The binder covers a surface of short strands and loops on a DNA primase/polymerase bifunctional N-terminal domain-containing protein from Pseudonocardiaceae, whose sequence here may represent a single domain. The binder is a nanobody (VHH) of 123 residues.

Target: MSVDHDLGTKRPTSTPVDYRRTFGWPVHWRNGTLNFVIGAGIGAVAVPRARAEQVLENLARQGCRGPALSVPTKHGSVVIFLVEADILGSDAEFLPRDVRVLTAGTSIPMPGTHGPADLARWIVPPDPQQRWLPSLTAVLAAIRSAGRYR

Starting design: QVQLVETGGGLVQAGGSLRLSCAASGSLSNIYAVGWFRQAPGKEREFVATIRWSDGSTYYADSVKGRFTISRDNGKNMVYLQMHSLKPEDTAIYYCAAIGYVDEDTLEPDTYWGQGTQVTVSS

Predicted structure:
């Protein structure tokens, strides 16, 4: 198998991975890029790349691994962790200043095509067989643990 | 602010060639990539090719690989799409787009579009 990729035959239409059909995610094309709108029980936490590696390791160790993607910024890159938004997890107390819980309605770029899609890429791709997301609370705990040792 | 102007569209027979040009001006320091998209009547705008501004890496839609080449002229802020072996299904309005880095505060990309240039490929 290789190859070829059954994966290579995803026609997009406009959603090469077909996030809407596969995961029920609210994606849409806007100005030639594929975008994911945070909300409807799905949240996200943005973490600078320097912190994100330890956060990913903590989540994997805890069995709380979920989708994470990277986007380029002017000063580096940011990793965005997708989470199950919970009402009780609204407390962002004691987070590093460069970590942000994204507001519902925020639109983020998603991997979708090879051109503008290089703007975003999966670090941990979503699993079509397991559609759950880690809780916001679990991801925030992993972030806090990642920042404690110097 | 980025301004983009496309030129080079026209009518061509199948199997023929065209070269599209995109002149970029304005504040280009925040541009991640420049690319070409196209929109045929009744269809959504689709990706054709991009070139990353920092290192010149290129990416192509599967439907145009091997036939189209994107390039840039570093000294003139020009981006080109050289099209060969054109087919009637390549008929569309071709748009140049400049895609900015994701904003660290809003996490939204900033995309600028040109006015488009018509390419018509006749049998």
């Amino acid at each position: 198998m290789s190859v070829d990729h059954d994966l290579g035959t995803k026609r997009p239409t406009s959603t090469p991975v077909d996030y809407r059909r596969t995961f029920g995610w609210p994606v849409h094309w806007r100005n030639g890029t594929l975008n994911f709108v945070i909300g409807a029980g799905i949240g996200a936490v943005a973490v600078p790349r320097a912190r994100a590696e330890q956060v990913l390791e903590n989540l994997a160790r805890q069995g709380c691994r979920g989708p994470a993607l990277s986007v380029p910024t002017k000063h580096g890159s940011v990793v965005i962790f997708l989470v199950e938004a919970d009402i009780l997890g609204s407390d962002a107390e004691f987070l590093p200043r460069d970590v942000r819980v994204l507001t519902a309605g925020t639109s983020i770029p998603m991997p979708g095509t090879h051109g503008p899609a290089d703007l975003a890429r999966w670090i941990v791709p979503p699993d079509p067989q397991q559609r759950w997301l880690p809780s916001l609370t679990a991801v925030l705990a992993a972030i806090r643990s990642a920042g404690r040792y110097r | 602010q980025v301004q983009l102007v496309e030129t080079g569209g026209g009518l061509v027979q199948a199997g023929g060639s065209l070269r599209l040009s995109c002149a970029a001006s304005g504040s280009l320091s925040n541009i991640y990539a420049v690319g070409w998209f196209r929109q045929a009547p009744g269809k959504e705008r689709e990706f054709v090719a991009t070139i990353r501004w920092s290192d010149g890496s290129t990416y192509y839609a599967d439907s145009v690989k091997g036939r189209f080449t994107i390039s840039r002229d570093n000294g003139k802020n020009m981006v080109y799409l050289q099209m060969h072996s054109l087919k009637p299904e390549d008929t569309a309005i071709y748009y140049c787009a400049a895609i900015g880095y994701v904003d660290e505060d809003t996490l939204e990309p900033d995309t600028y579009w040109g006015q488009g240039t018509q390419v018509t490929v006749s049998s």

Numbering is sequential along each chain and follows no antibody scheme. At the start, the binder's CDR3 lies against target residues 71–75, R100, L102 and L119, while its framework and CDR2 meet target residues 113–116. All structures and binding changes are computed predictions, and none is measured.

## Trial 1: L107F, P109A and D110Y

When L107F, P109A and D110Y are applied to CDR3, binding is predicted to strengthen. Binder L107 rests only on target L102, whereas F107 also reaches A46, I80, T106 and I108. A109 keeps little of the proline's contact with target L119, and position 110 has no stable contact either way. The pose shifts, and binder V102 adds packing against target P72.

The phenyl ring plausibly fills a largely nonpolar patch better than leucine, although its effect is not isolated. All three substitutions enter the running best.

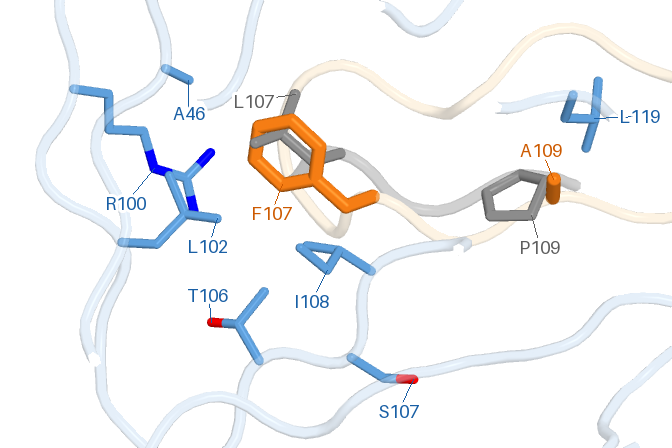
L107F and P109A near target A46, L102, T106, I108 and L119, with old side chains gray, new ones orange and target residues blue. Here and below, any dashes link polar atoms that lie close in one sampled model; the text counts only contacts that most of the models share.

## Trial 2: Y32F and Y110W

Edited by Y32F in CDR1 and Y110W in CDR3, the binder is expected to bind about as strongly. F32 keeps target P72 but loses L119. W110 now lies against target N31, which also forms a backbone hydrogen bond with binder T111. The gains and the loss may offset each other, and neither substitution is kept.

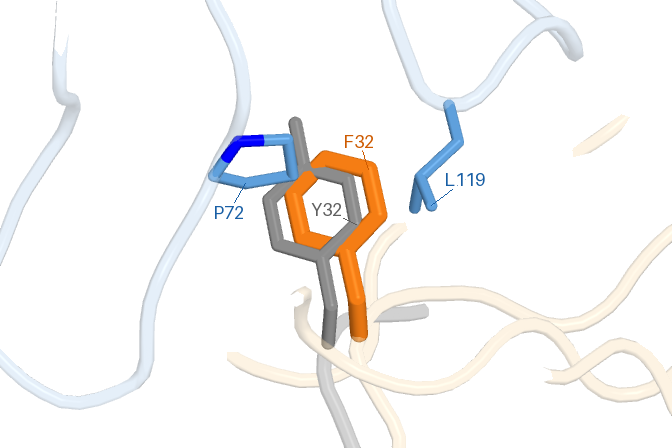
Y32F beside target P72 and L119.

## Trial 3: E108P

Carrying E108P in CDR3, the binder is greatly impaired in predicted binding relative to the running best. E108 has no consistent target contact at this stage, yet the variant cannot be placed reliably on the target. Proline restricts the backbone and removes an amide hydrogen, so it may distort the loop beside binder F107. E108 stays.

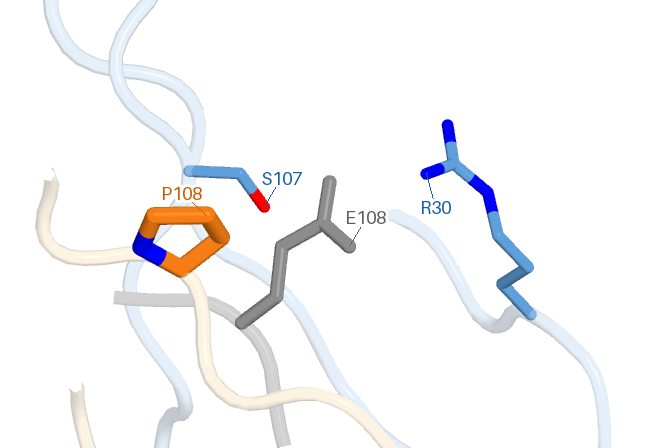
E108P with target R30 and S107.

## Trial 4: I99F and T111I

With I99F and T111I in CDR3, the modelled interaction strengthens. I99 touches only target L119, while F99 spans H114, A117 and L119. Like the threonine, I111 only grazes target N31 and T33, but it also approaches G32 and H114. Framework W113 gains contact with target H114.

More nonpolar surface against this target loop is a likely explanation, though the two contributions cannot be separated. Both substitutions are carried forward.

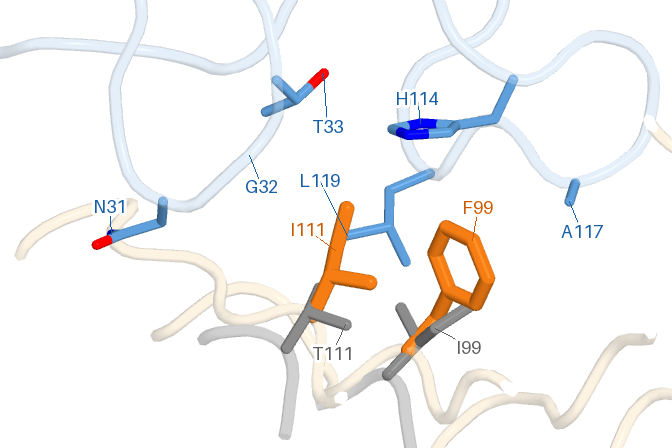
I99F and T111I among target N31, T33, H114, A117 and L119.

## Trial 5: Y101Q

If CDR3 takes Y101Q, the binder is predicted to bind far less strongly. Y101 lies across target P72, T73 and K74, and with glutamine no dependable pose emerges. A broad ring suits the proline and the lysine's aliphatic stem, and a flexible amide probably cannot replace it. The tyrosine is retained.

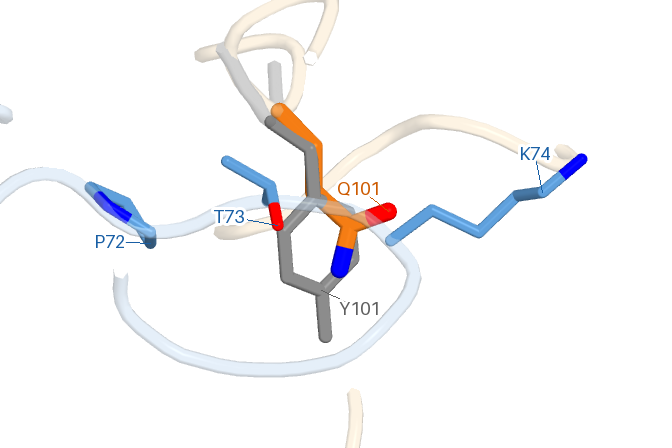
Y101Q next to target P72, T73 and K74.

## Trial 6: V34M

With V34M in CDR1, computed binding falls far below that of the running best. Neither side chain has a lasting target contact, but a hydrogen bond from the backbone of binder A109 to target N31 disappears. Position 34 usually faces the nanobody core, so the longer methionine may disturb the support for the loops. V34 remains.

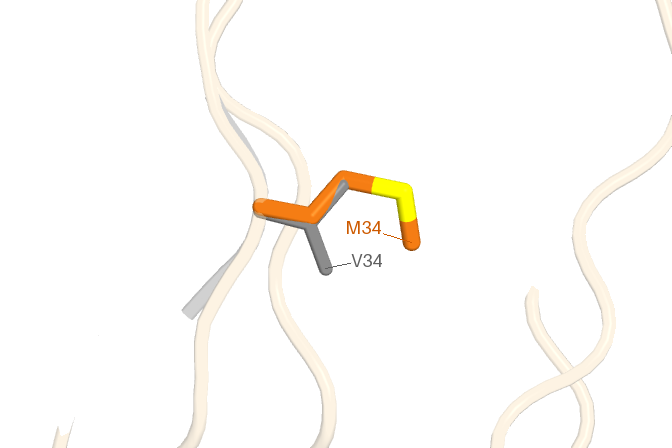
V34M, with the old binder laid onto the new pose and no target residue close enough to draw.

## Trial 7: T106N and I111F

When T106N and I111F are applied to CDR3, binding is predicted to weaken. Binder position 106 only brushes target T106 and S107 with either side chain. F111 packs against target T33, H114 and L119, where isoleucine makes only light contacts. The fuller packing does not explain the loss, which could arise from either substitution. Both are dropped.

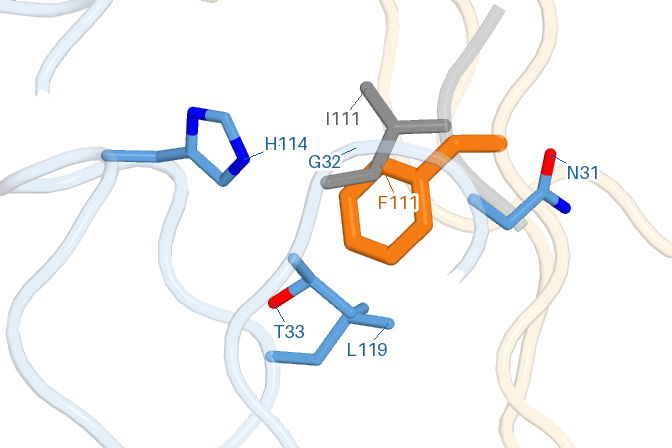
I111F with target N31, G32, T33, H114 and L119.

## Trial 8: E108K

Edited by E108K in CDR3, the binder should bind about as strongly, according to the prediction. In the running best, E108 now forms a salt bridge with target R30. Lysine gives this up and merely skims target S107, while binder Y110 loses contact with target N31. Tolerance of a charge reversal suggests that the salt bridge contributes little. The running best is unchanged.

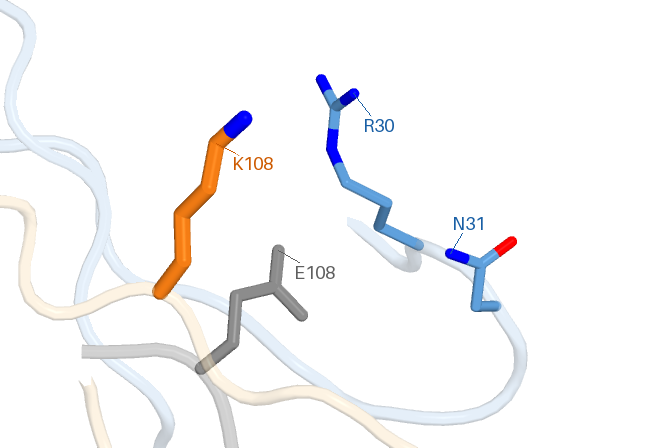
E108K near target R30 and N31.

## Trial 9: A33S

Carrying A33S in CDR1, the binder is improved in predicted binding. Neither alanine nor serine makes a stable target contact, so the contacts leave the gain unexplained. The added hydroxyl might steady the binder's own loops. A33S joins the running best.

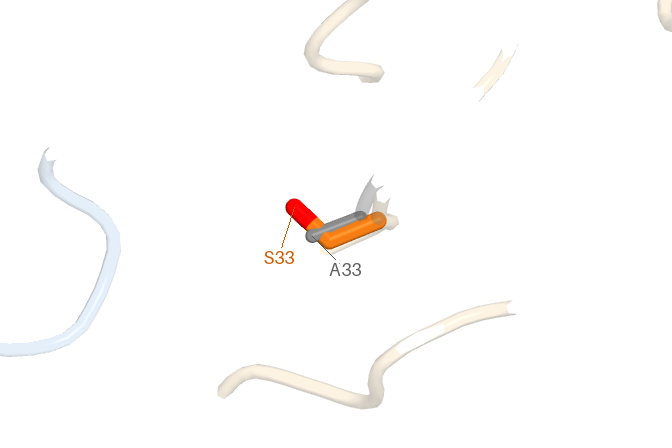
A33S, with no target residue close enough to draw.

## Trial 10: Y101L and F107V

With Y101L and F107V in CDR3, the modelled interaction weakens sharply. L101 leaves target P72, T73 and K74 for L119. V107 reaches only target I108 and P109, abandoning most of the phenylalanine's patch. The pose shifts: binder I111 gains target T33, but V102 loses L119 and A109 loses its bond to N31.

Both replacements are hydrophobic, which suggests that size and shape also matter at one or both sites. Neither is kept.

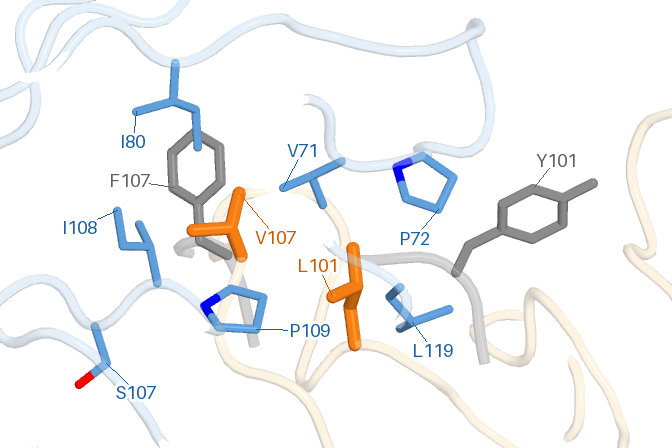
Y101L and F107V with target P72, I80, I108, P109 and L119.

## Trial 11: G100D and V102R

If CDR3 takes G100D and V102R, the binder is expected to bind much less strongly. D100 loses the glycine's faint contact with target L119. R102 keeps target V71 and the backbone hydrogen bond to P72, but trades packing on P72 and L119 for P109. In the shifted pose, binder F99 leaves target H114 and A117, and the A109 bond to N31 breaks.

Charges probably suit this nonpolar region poorly, and the loop may also need glycine's flexibility. The pair is discarded.

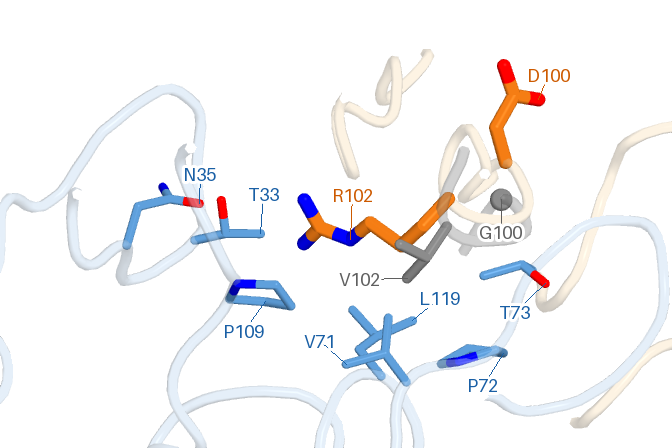
G100D and V102R near target V71, P72, P109 and L119.

## Trial 12: F99L, E108F and I111G

With F99L, E108F and I111G in CDR3, computed binding is greatly impaired. L99 keeps target L119 and gains T33, but misses H114 and A117. F108 packs against target R30 in place of the salt bridge, and G111 gives up the isoleucine's packing on H114. The pose moves, separating binder F47 from target P116, V102 from L119 and A109 from N31.

Lost bulk around target H114 is a plausible cause, but no substitution is isolated. None is adopted.

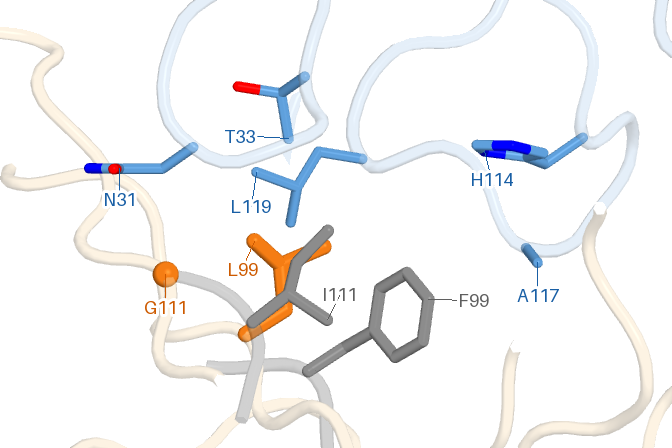
F99L and I111G with target N31, T33, H114, A117 and L119.

## Trial 13: T50R and F99H

When T50R in CDR2 and F99H in CDR3 are applied, binding is predicted to weaken greatly. R50 contacts target A117, as threonine does, while H99 retains only L119. As the pose shifts, binder F47 moves from target P116 to H114 and A109 loses its bond to N31. The smaller, more polar ring may cover this site poorly, or arginine may crowd it. Both are set aside.

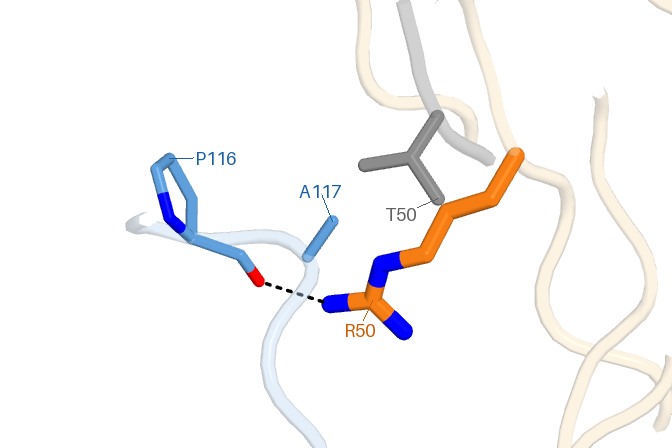
T50R beside target P116 and A117.

## Trial 14: Y32F

Edited by Y32F alone, the binder is predicted to bind about as strongly. Both CDR1 rings rest on target P72 and L119, so the hydroxyl appears dispensable. Y32 stays in the running best.

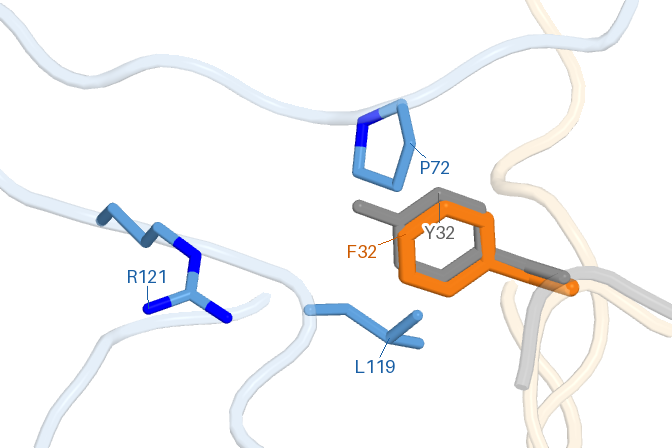
Y32F with target P72, L119 and R121.

## Trial 15: V102Y and E108Q

Carrying V102Y and E108Q in CDR3, the binder is impaired in modelled binding. Y102 keeps target V71 and the backbone bond to P72, exchanges packing on P72 and L119 for T73 and P109, and hydrogen-bonds to the S107 backbone. Q108 loses the salt bridge to target R30. The pose shifts, and binder N30 gains a hydrogen bond to target K74, but F99 loses L119 and E104 loses its hydrogen bond and packing with H75.

Since E108K is tolerated, the bulky tyrosine is the likelier cause. Neither substitution is carried forward.

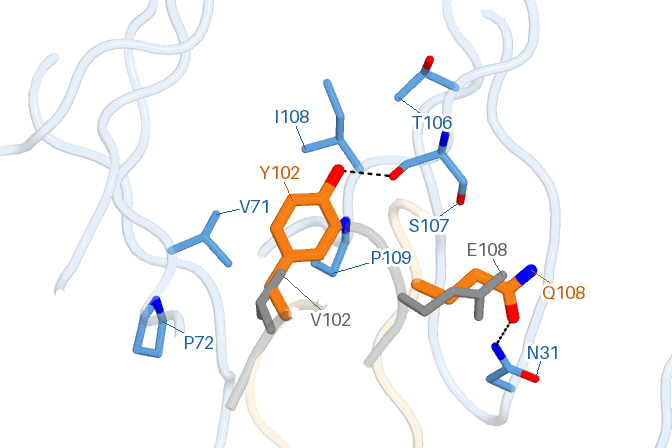
V102Y and E108Q with target N31, V71, P72, S107 and P109.

## Trial 16: D105Q

With D105Q in CDR3, predicted binding persists essentially unchanged. Both residues hydrogen-bond to target R100 through their backbone, which probably explains why the charge can be spared. D105 is retained.

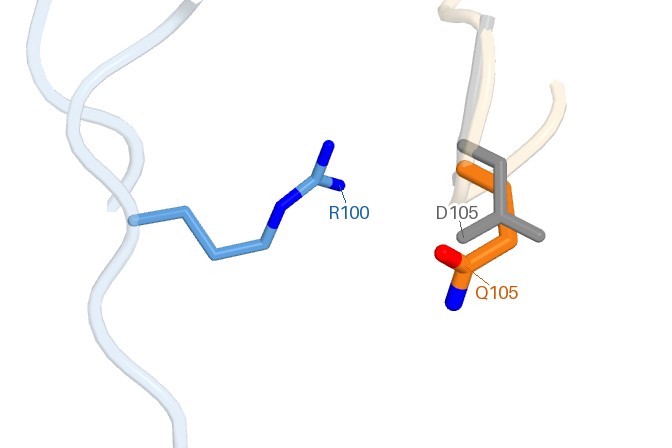
D105Q beside target R100.

## Trial 17: F99I and Y101D

If CDR3 takes F99I and Y101D, the binder is expected to bind far less strongly. I99 holds only target L119, and D101 keeps P72 and T73 but loses K74 despite their opposite charges. The pose shifts, costing binder F107 its contact with target T106 and A109 its bond to N31. The loss of two broad rings probably loosens the loop's fit, and neither substitution is kept.

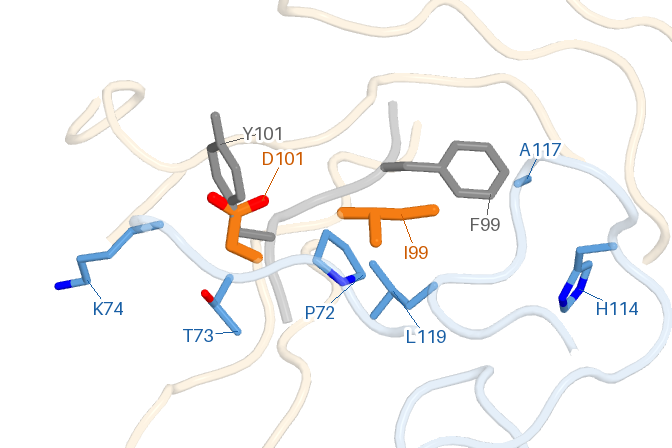
F99I and Y101D with target P72, T73, K74, H114, A117 and L119.

## What the predictions favor

The best design overall comes from trial 9 and carries A33S, I99F, L107F, P109A, D110Y and T111I. Its predicted binding is far better than the starting design's, and its interface is modelled with confidence.

Final design: QVQLVETGGGLVQAGGSLRLSCAASGSLSNIYSVGWFRQAPGKEREFVATIRWSDGSTYYADSVKGRFTISRDNGKNMVYLQMHSLKPEDTAIYYCAAFGYVDEDTFEAYIYWGQGTQVTVSS

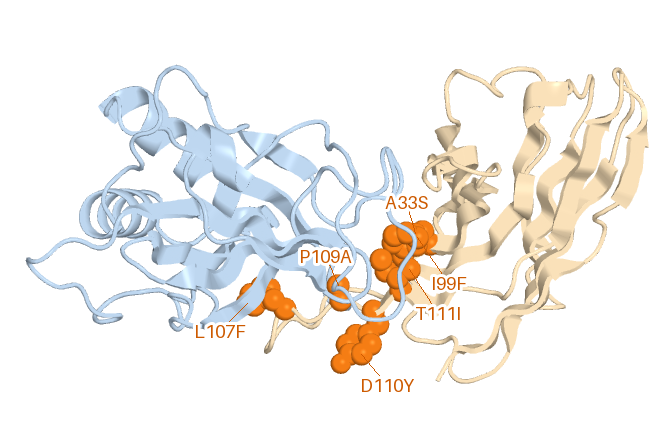
The final complex, with the target pale blue, the binder pale orange and side chains that differ from the start as orange spheres.

The predictions favor three aromatic side chains in CDR3: F99 against target H114, A117 and L119, Y101 across P72, T73 and K74, and F107 in the patch around I80, L102 and I108. Only Y101 is tested by a single substitution. Compact, nonpolar V102 suits target V71, P72 and L119, and I111 adds packing on H114. Polar contacts complete the interface, from binder E104 to target T73 and H75, and from the binder's backbone to target N31, P72 and R100.

Away from direct contact, the predictions favor serine at binder position 33 and valine at 34, while tolerating F32, Q105 and K108. They disfavor proline at 108, methionine at 34, and the tested designs that shrink the three aromatic side chains or put bulk or charge at 100 and 102.